Client: A histidine stands out on one helix of this site, near an arginine. The target is an XRE family transcriptional regulator, and the binder is an antibody Fv.

Target: METLRETGTESTAHADTVQKNVADIARFLQENFGQRLAAFVAGIEDPKQVGKWCSGQNSPRIDSELRLRAAYQVFRMIALAENPHTARAWMIGMNPQLEDDSPVQAIAEDRHKDVMAAARSYIKGDL

Starting Fv: VH: QVQLVQSGAEVKKPGASVKVSCKAFGYTFRGYEMHWVRQAPGQGLEWVGWIIVQLNIANYAQKFQGRVTMTRDTSISTAYMELSRLRSDDTAVYYCARELPGQVAMDIWGQGTMVTVSS VL: DIQMTQSPSSVSASVGDRVTIACRASESISNYLNWYQQRPGKAPQLLIYANDKLQSGVPSRFSGSGSGTDFTLTINSLQPEDFATYYCQQYNFNSWTFGGGTKLEIK

Predicted complex (target, then binder):
Amino acid sequence: METLRETGTESTAHADTVQKNVADIARFLQENFGQRLAAFVAGIEDPKQVGKWCSGQNSPRIDSELRLRAAYQVFRMIALAENPHTARAWMIGMNPQLEDDSPVQAIAEDRHKDVMAAARSYIKGDL
Amino acid sequence: QVQLVQSGAEVKKPGASVKVSCKAFGYTFRGYEMHWVRQAPGQGLEWVGWIIVQLNIANYAQKFQGRVTMTRDTSISTAYMELSRLRSDDTAVYYCARELPGQVAMDIWGQGTMVTVSS
Amino acid sequence: DIQMTQSPSSVSASVGDRVTIACRASESISNYLNWYQQRPGKAPQLLIYANDKLQSGVPSRFSGSGSGTDFTLTINSLQPEDFATYYCQQYNFNSWTFGGGTKLEIK
């Protein structure tokens, strides 16, 4: 008996997010977005704070941590399906499912469920 | 037609600042990122930085950190690059270039703006 | 920073020749490489993106190949309009680096 089970890029991205500590997530996002965009996603004004998160010197507040984790999960979903450069382009581009906001803007506004839905649509080719 | 039209040539003294403009035509300006690249006389291309036009968030090459600012005005479809504390080795043609969405390449370039820094 | 080394720095060739231009990255860049053409006195133009994909309107005599650290632009059957300077360019999220250029001159 053969069961076709689609574990998909979403399942892998979710597992990776749950397993990583916030310093590792911040470091990943700094490497893939740059410090200024990573700060924007987290909803903070000072990009140097991202560097302190990366080193473990500081920890983000809960709202910033949730934003970083959402961005990491979504980025990984698109990057595993495509590549990291396409994932970045998708994250900053206008998205009709997000009322023409970019995914990074929507995450900064705590619209994480909407962004996850948009990412799933992209992966399936619906968008 | 899709094009980028830059401001005219500038002559500056060392220590001054210059602000180059890049006006976009024929496409949705907010939908594309903008790069700035320079070329000293007789030399190769050097990346200066880029701006996420919709978000007004810029990233600069390390060499230019602290001296360059990239901005835009979406109401007139115009990007700007300002370089401060000019030195003679900043003499170059400065180009703006649009990034292809999803392709990470510079597909449309402005005509270039010659900036001459003479002591 | 990733350094890009182009070779040769210049090459003389005749119309109809096949020319190859090399670009070497200081570390692996997978296939994240573009090629640009710059004619004298003009802005650069995108030629090839993602290593081997031709930009719209670029003749099929141009091709890109390679991966990792070593990349090649090939021009089959040179035409008079191909005499220009060619640049490779790597990309990542925070820095973009051009090679030093290869000037292709008429023999």

Consultant: All structures here are computed, and each substitution's effect is inferred from predictions rather than measured. Numbering is sequential along each chain. Binder residues carry VH or VL; unmarked residues, such as His85 and Arg88, are the target's. Each step is compared with the reference, the best design so far.

Client: What about VH leucine 55 to serine with VH valine 104 to glutamine?

Consultant: The leucine rests on Phe40, the valine on His85. The pair is predicted to be very harmful. No reliable pose emerges, perhaps because two nonpolar contacts turn polar together.

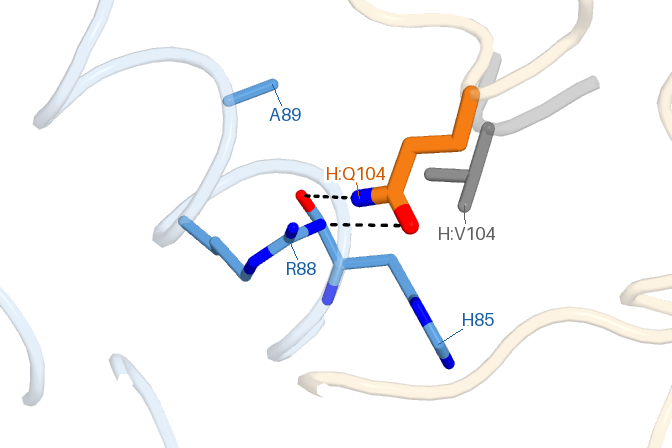
VH valine 104 to glutamine near His85, Arg88 and Ala89, with the old side chain gray, the new orange and target residues blue. Each close-up shows one of several predicted models, with close polar atoms joined by dashes; a bond that most other predictions lack is treated as absent in the text.

Client: And VL tyrosine 91 to asparagine with VL asparagine 94 to histidine?

Consultant: The tyrosine lies against His85; the original asparagine hydrogen-bonds to Gln30's backbone. This step is predicted to be harmful. VL His94 touches Glu31 and bonds to its backbone, while VL Asn91 makes only a backbone hydrogen bond to His85. Lost aromatic packing may outweigh those gains.

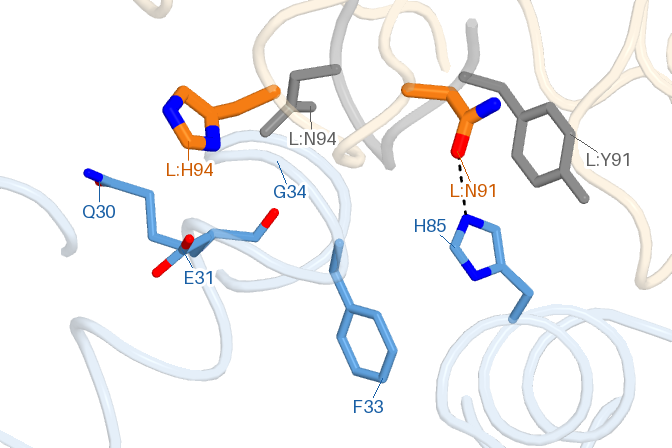
VL asparagine 94 to histidine and VL tyrosine 91 to asparagine, with Gln30, Glu31 and His85.

Client: VL asparagine 92 to leucine with VL asparagine 94 to alanine?

Consultant: The first grazes His85; the second bonds to Gln30's backbone. Predicted to be very helpful, the pair enters the reference. VL Leu92 and VL Tyr91 gain backbone hydrogen bonds to His85. VL Ala94 bonds backbone to backbone with Glu31 and meets Phe33, although VL Phe93 leaves Asn32, Phe75 and Pro84. The loop seems to reseat, bringing its main chain into play.

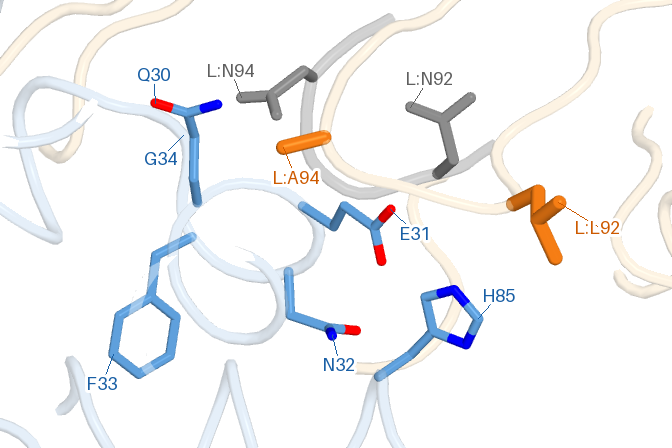
VL asparagine 94 to alanine and VL asparagine 92 to leucine, with Glu31, Phe33 and His85.

Client: What of VH isoleucine 57 to threonine and VL tyrosine 91 to glutamine?

Consultant: The isoleucine nestles against Arg36, Leu37 and Phe40; the tyrosine engages His85. The prediction is very harmful, with no dependable pose. Polar replacements probably cover these surfaces poorly.

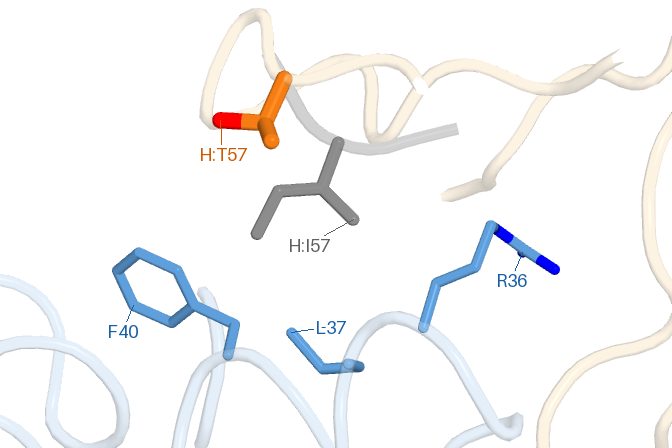
VH isoleucine 57 to threonine beside Arg36, Leu37 and Phe40.

Client: VH leucine 55 to isoleucine with VL tyrosine 91 to isoleucine?

Consultant: The leucine now only skims Leu37, Ile92 and nearby residues; the tyrosine holds His85. Together these are predicted to be very harmful. VH Ile55 reaches Phe40 and Gln105, and VL Ile91 keeps both His85 contacts, but VL Leu92 loses its bond there. That bond may matter more than the added packing.

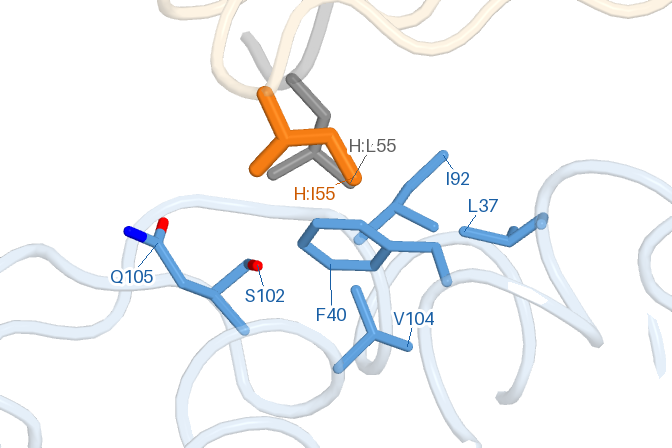
VH leucine 55 to isoleucine among Leu37, Phe40, Ile92 and Gln105.

Client: How about VL tyrosine 32 to phenylalanine and VL phenylalanine 93 to proline?

Consultant: The original rings touch His85 and Glu31 respectively. This is predicted to be very harmful, and the pose becomes uncertain. Proline may distort the loop, though the missing hydroxyl could also contribute.

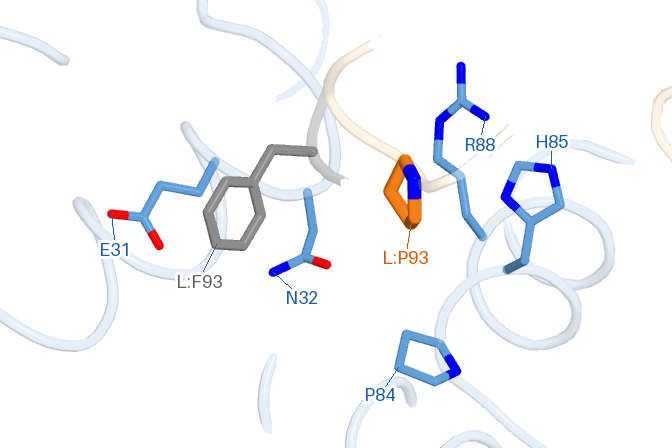
VL phenylalanine 93 to proline near Glu31, Asn32 and His85.

Client: VH glutamine 54 to asparagine with VH valine 104 to asparagine?

Consultant: The glutamine leans on Met94, the valine on His85. The step is predicted to be helpful, and both substitutions carry forward. VH Asn54 hydrogen-bonds to Ile92's backbone, VH Leu55 settles onto Ile92, and VH Asn104 still meets His85. The shorter amide plausibly draws its loop closer.

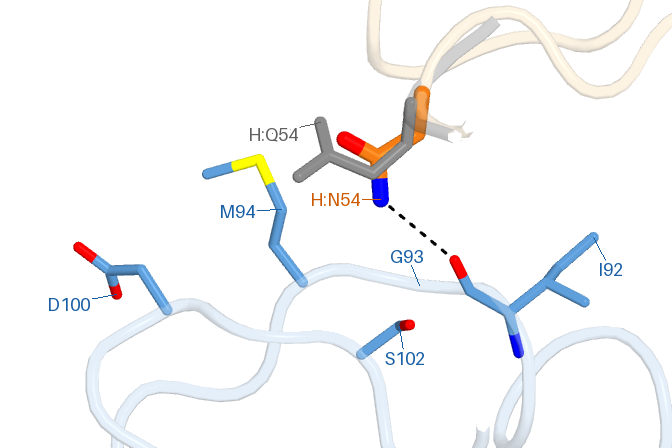
VH glutamine 54 to asparagine beside Ile92, Gly93 and Met94.

Client: And VH asparagine 54 to tryptophan with VL alanine 94 to leucine?

Consultant: The current residues bond to the backbones of Ile92 and Glu31. Replacing them is predicted to be very harmful. No trustworthy pose remains, suggesting that at least one position lacks room.

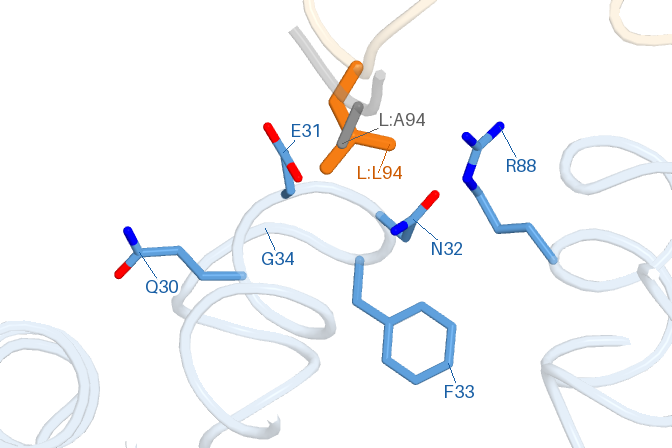
VL alanine 94 to leucine near Glu31, Phe33 and Gly34.

Client: VH asparagine 54 to histidine with VL phenylalanine 93 to glycine?

Consultant: The asparagine bonds to Ile92; the ring covers Glu31. The pair is predicted to be very harmful, leaving the placement unresolved. Histidine may miss the bond, and glycine may loosen its loop.

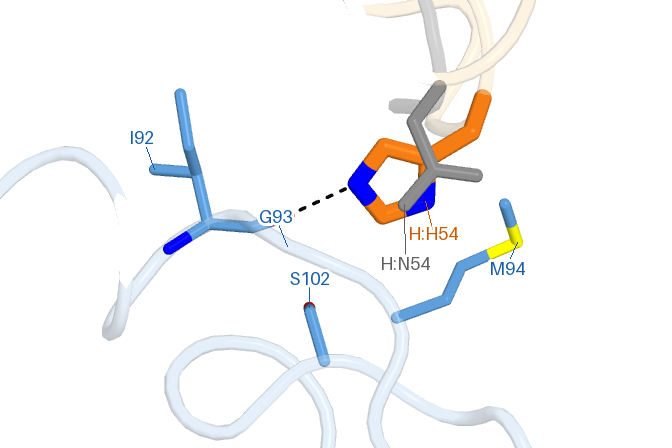
VH asparagine 54 to histidine beside Ile92, Gly93 and Met94.

Client: What about VL tyrosine 91 to phenylalanine and VL phenylalanine 93 to tyrosine?

Consultant: They contact His85 and Glu31 respectively. The exchange is predicted to be harmful. Both keep their partners, yet VL Leu92 loses its His85 bond, and VH Asn54 and VH Leu55 lose their hold on Ile92. Moving a hydroxyl may shift the whole Fv.

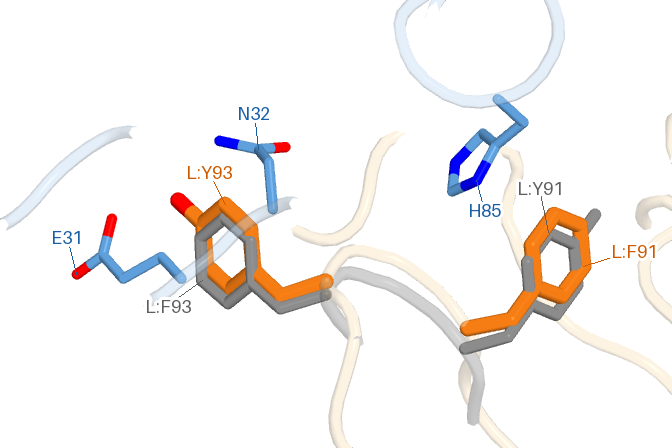
VL phenylalanine 93 to tyrosine and VL tyrosine 91 to phenylalanine, with Glu31, Asn32 and His85.

Client: VL tyrosine 32 to arginine with VL tyrosine 91 to valine?

Consultant: Both rings press against His85. The predicted effect is harmful. VL Arg32 still reaches it, but VL Val91 has no lasting contact, and the same two Ile92 contacts disappear. The tyrosines probably help orient the binder.

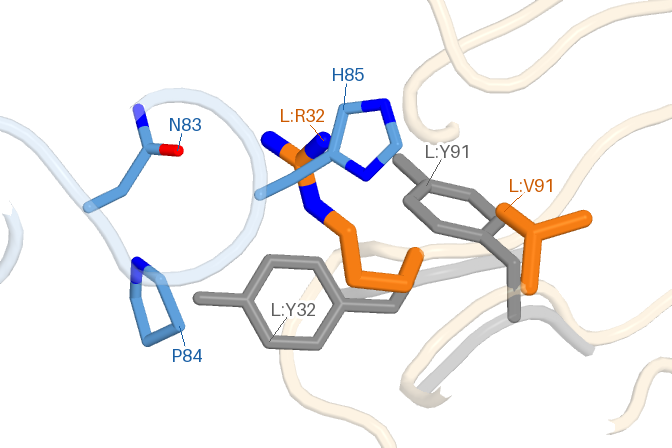
VL tyrosine 32 to arginine and VL tyrosine 91 to valine, with Asn83, Pro84 and His85.

Client: And VH arginine 30 to lysine with VH valine 53 to isoleucine?

Consultant: Neither consistently touches the target. The pair is predicted to be helpful and joins the reference. The replacements make no steady contact either, but VH Glu33 gains a salt bridge to Arg88, and VH Pro101 meets Ala89. VH Trp50 moves from Arg88 to Phe33, while VH Ile52 leaves Leu37. The effect looks indirect; the contacts don't reveal its cause.

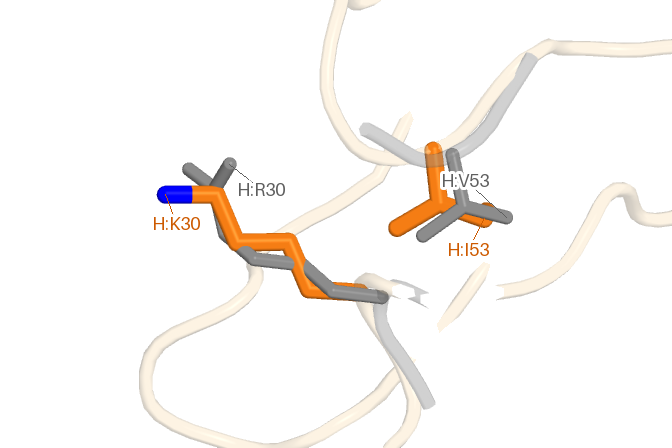
VH arginine 30 to lysine and VH valine 53 to isoleucine, with no target residue near enough to draw.

Client: VH isoleucine 57 to glutamine with VH asparagine 59 to serine?

Consultant: The isoleucine covers Arg36, Leu37 and Phe40; the asparagine brushes Gly34 and Gln35. This step is predicted to be very harmful, with no convincing pose. Glutamine likely suits that largely nonpolar patch poorly.

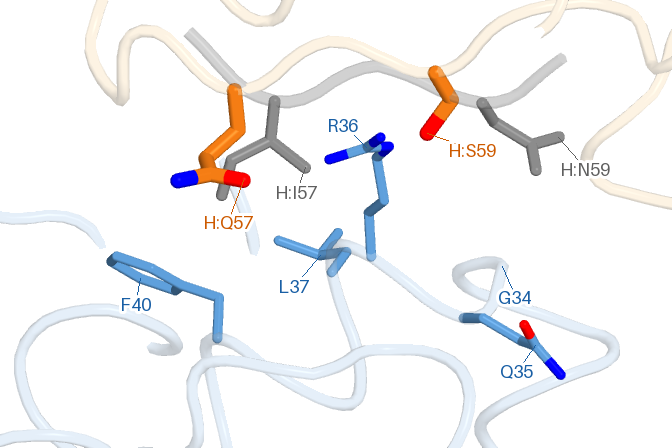
VH isoleucine 57 to glutamine and VH asparagine 59 to serine, with Gln35, Arg36, Leu37 and Phe40.

Client: How do VH tryptophan 50 to serine and VH alanine 58 to leucine fare?

Consultant: The tryptophan sits against Phe33; the alanine just reaches Arg36. Changing both is predicted to be very harmful. VH Leu58 leans on Arg36, but VH Ser50 has no stable contact, and VH Pro101 leaves Ile92. A peripheral gain apparently cannot replace the large ring.

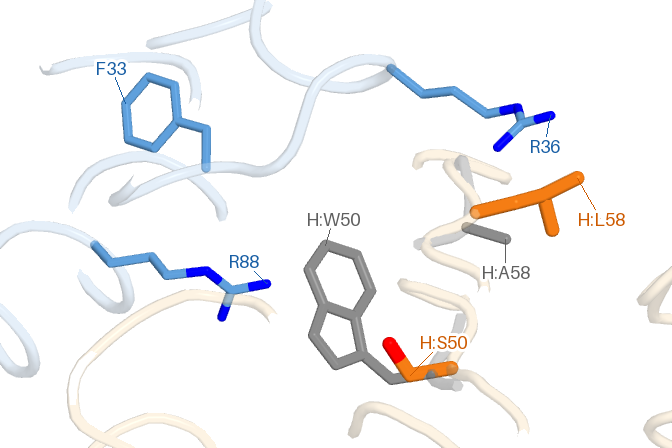
VH tryptophan 50 to serine and VH alanine 58 to leucine, with Phe33, Arg36 and Arg88.

Client: VH leucine 55 to threonine with VH asparagine 59 to histidine?

Consultant: The leucine rests on Ile92; the asparagine skims Gly34 and Gln35. The result is predicted to be very harmful. Without a reliable pose, lost nonpolar contact and crowding are only guesses.

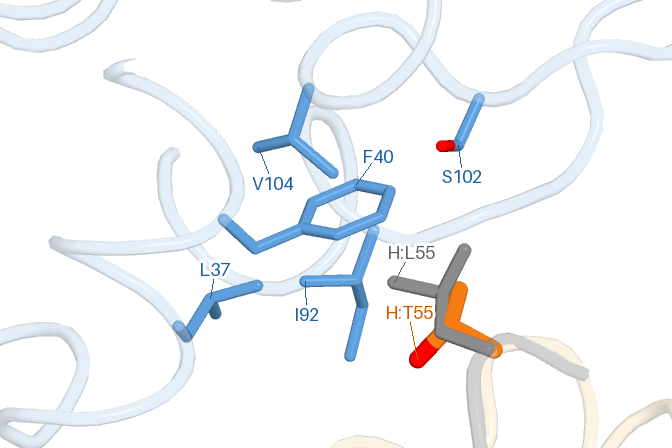
VH leucine 55 to threonine, laid onto the reference's pose, near Leu37, Phe40 and Ile92.

Client: And VH isoleucine 57 to proline with VL alanine 94 to serine?

Consultant: The isoleucine touches Arg36, Leu37 and Phe40; the alanine, Glu31 and Phe33. These substitutions are predicted to be very harmful. VL Ser94 adds bonds to the Glu31 and Gly34 backbones, but VH Pro57 misses Arg36, VH Trp50 leaves Phe33, and the Arg88 salt bridge breaks. Those losses probably outweigh the new bonds.

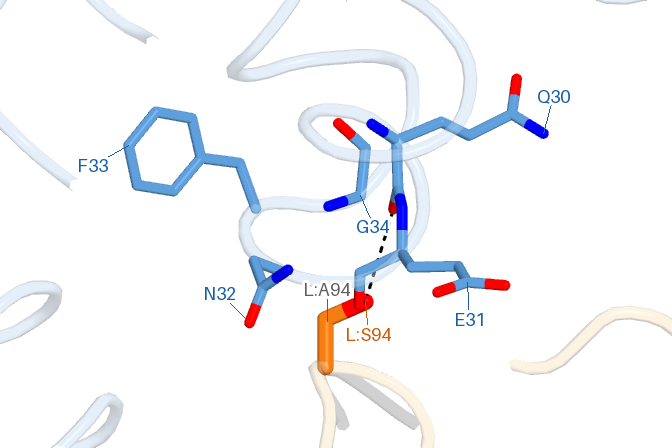
VL alanine 94 to serine beside Glu31, Asn32, Phe33 and Gly34.

Client: Which design is best overall?

Consultant: The one carrying VL Leu92, VL Ala94, VH Asn54, VH Asn104, VH Lys30 and VH Ile53. It is predicted to be far better than the start, with a confidently modelled interface.

Final Fv: VH: QVQLVQSGAEVKKPGASVKVSCKAFGYTFKGYEMHWVRQAPGQGLEWVGWIIINLNIANYAQKFQGRVTMTRDTSISTAYMELSRLRSDDTAVYYCARELPGQNAMDIWGQGTMVTVSS VL: DIQMTQSPSSVSASVGDRVTIACRASESISNYLNWYQQRPGKAPQLLIYANDKLQSGVPSRFSGSGSGTDFTLTINSLQPEDFATYYCQQYLFASWTFGGGTKLEIK

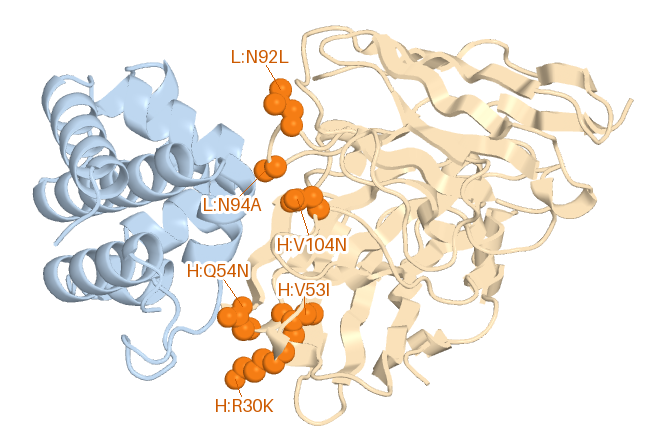
The final complex, target pale blue and binder pale orange, with side chains that differ from the start as orange spheres.

Client: So what does this target want?

Consultant: Substitutions come in pairs here, so individual roles remain inferences. The predictions favor surrounding His85 with VL Tyr32, VL Tyr91 and VH Asn104, plus backbone hydrogen bonds from VL Tyr91 and VL Leu92. Near Glu31 and Phe33, they favor aromatic VL Phe93 and VH Trp50 beside a small VL Ala94. Acidic VH Glu33 complements Arg88, and nonpolar VH Ile57 suits the patch around Leu37 and Phe40. Ile92 takes a short amide, VH Asn54, at its backbone, with nonpolar cover from VH Ile52, VH Leu55 and VH Pro101.

They disfavor making VH 55 or VH 57 polar, enlarging VH 54 or VL 94, putting proline or glycine at VL 93 or proline at VH 57, and replacing the interface aromatics, even conservatively.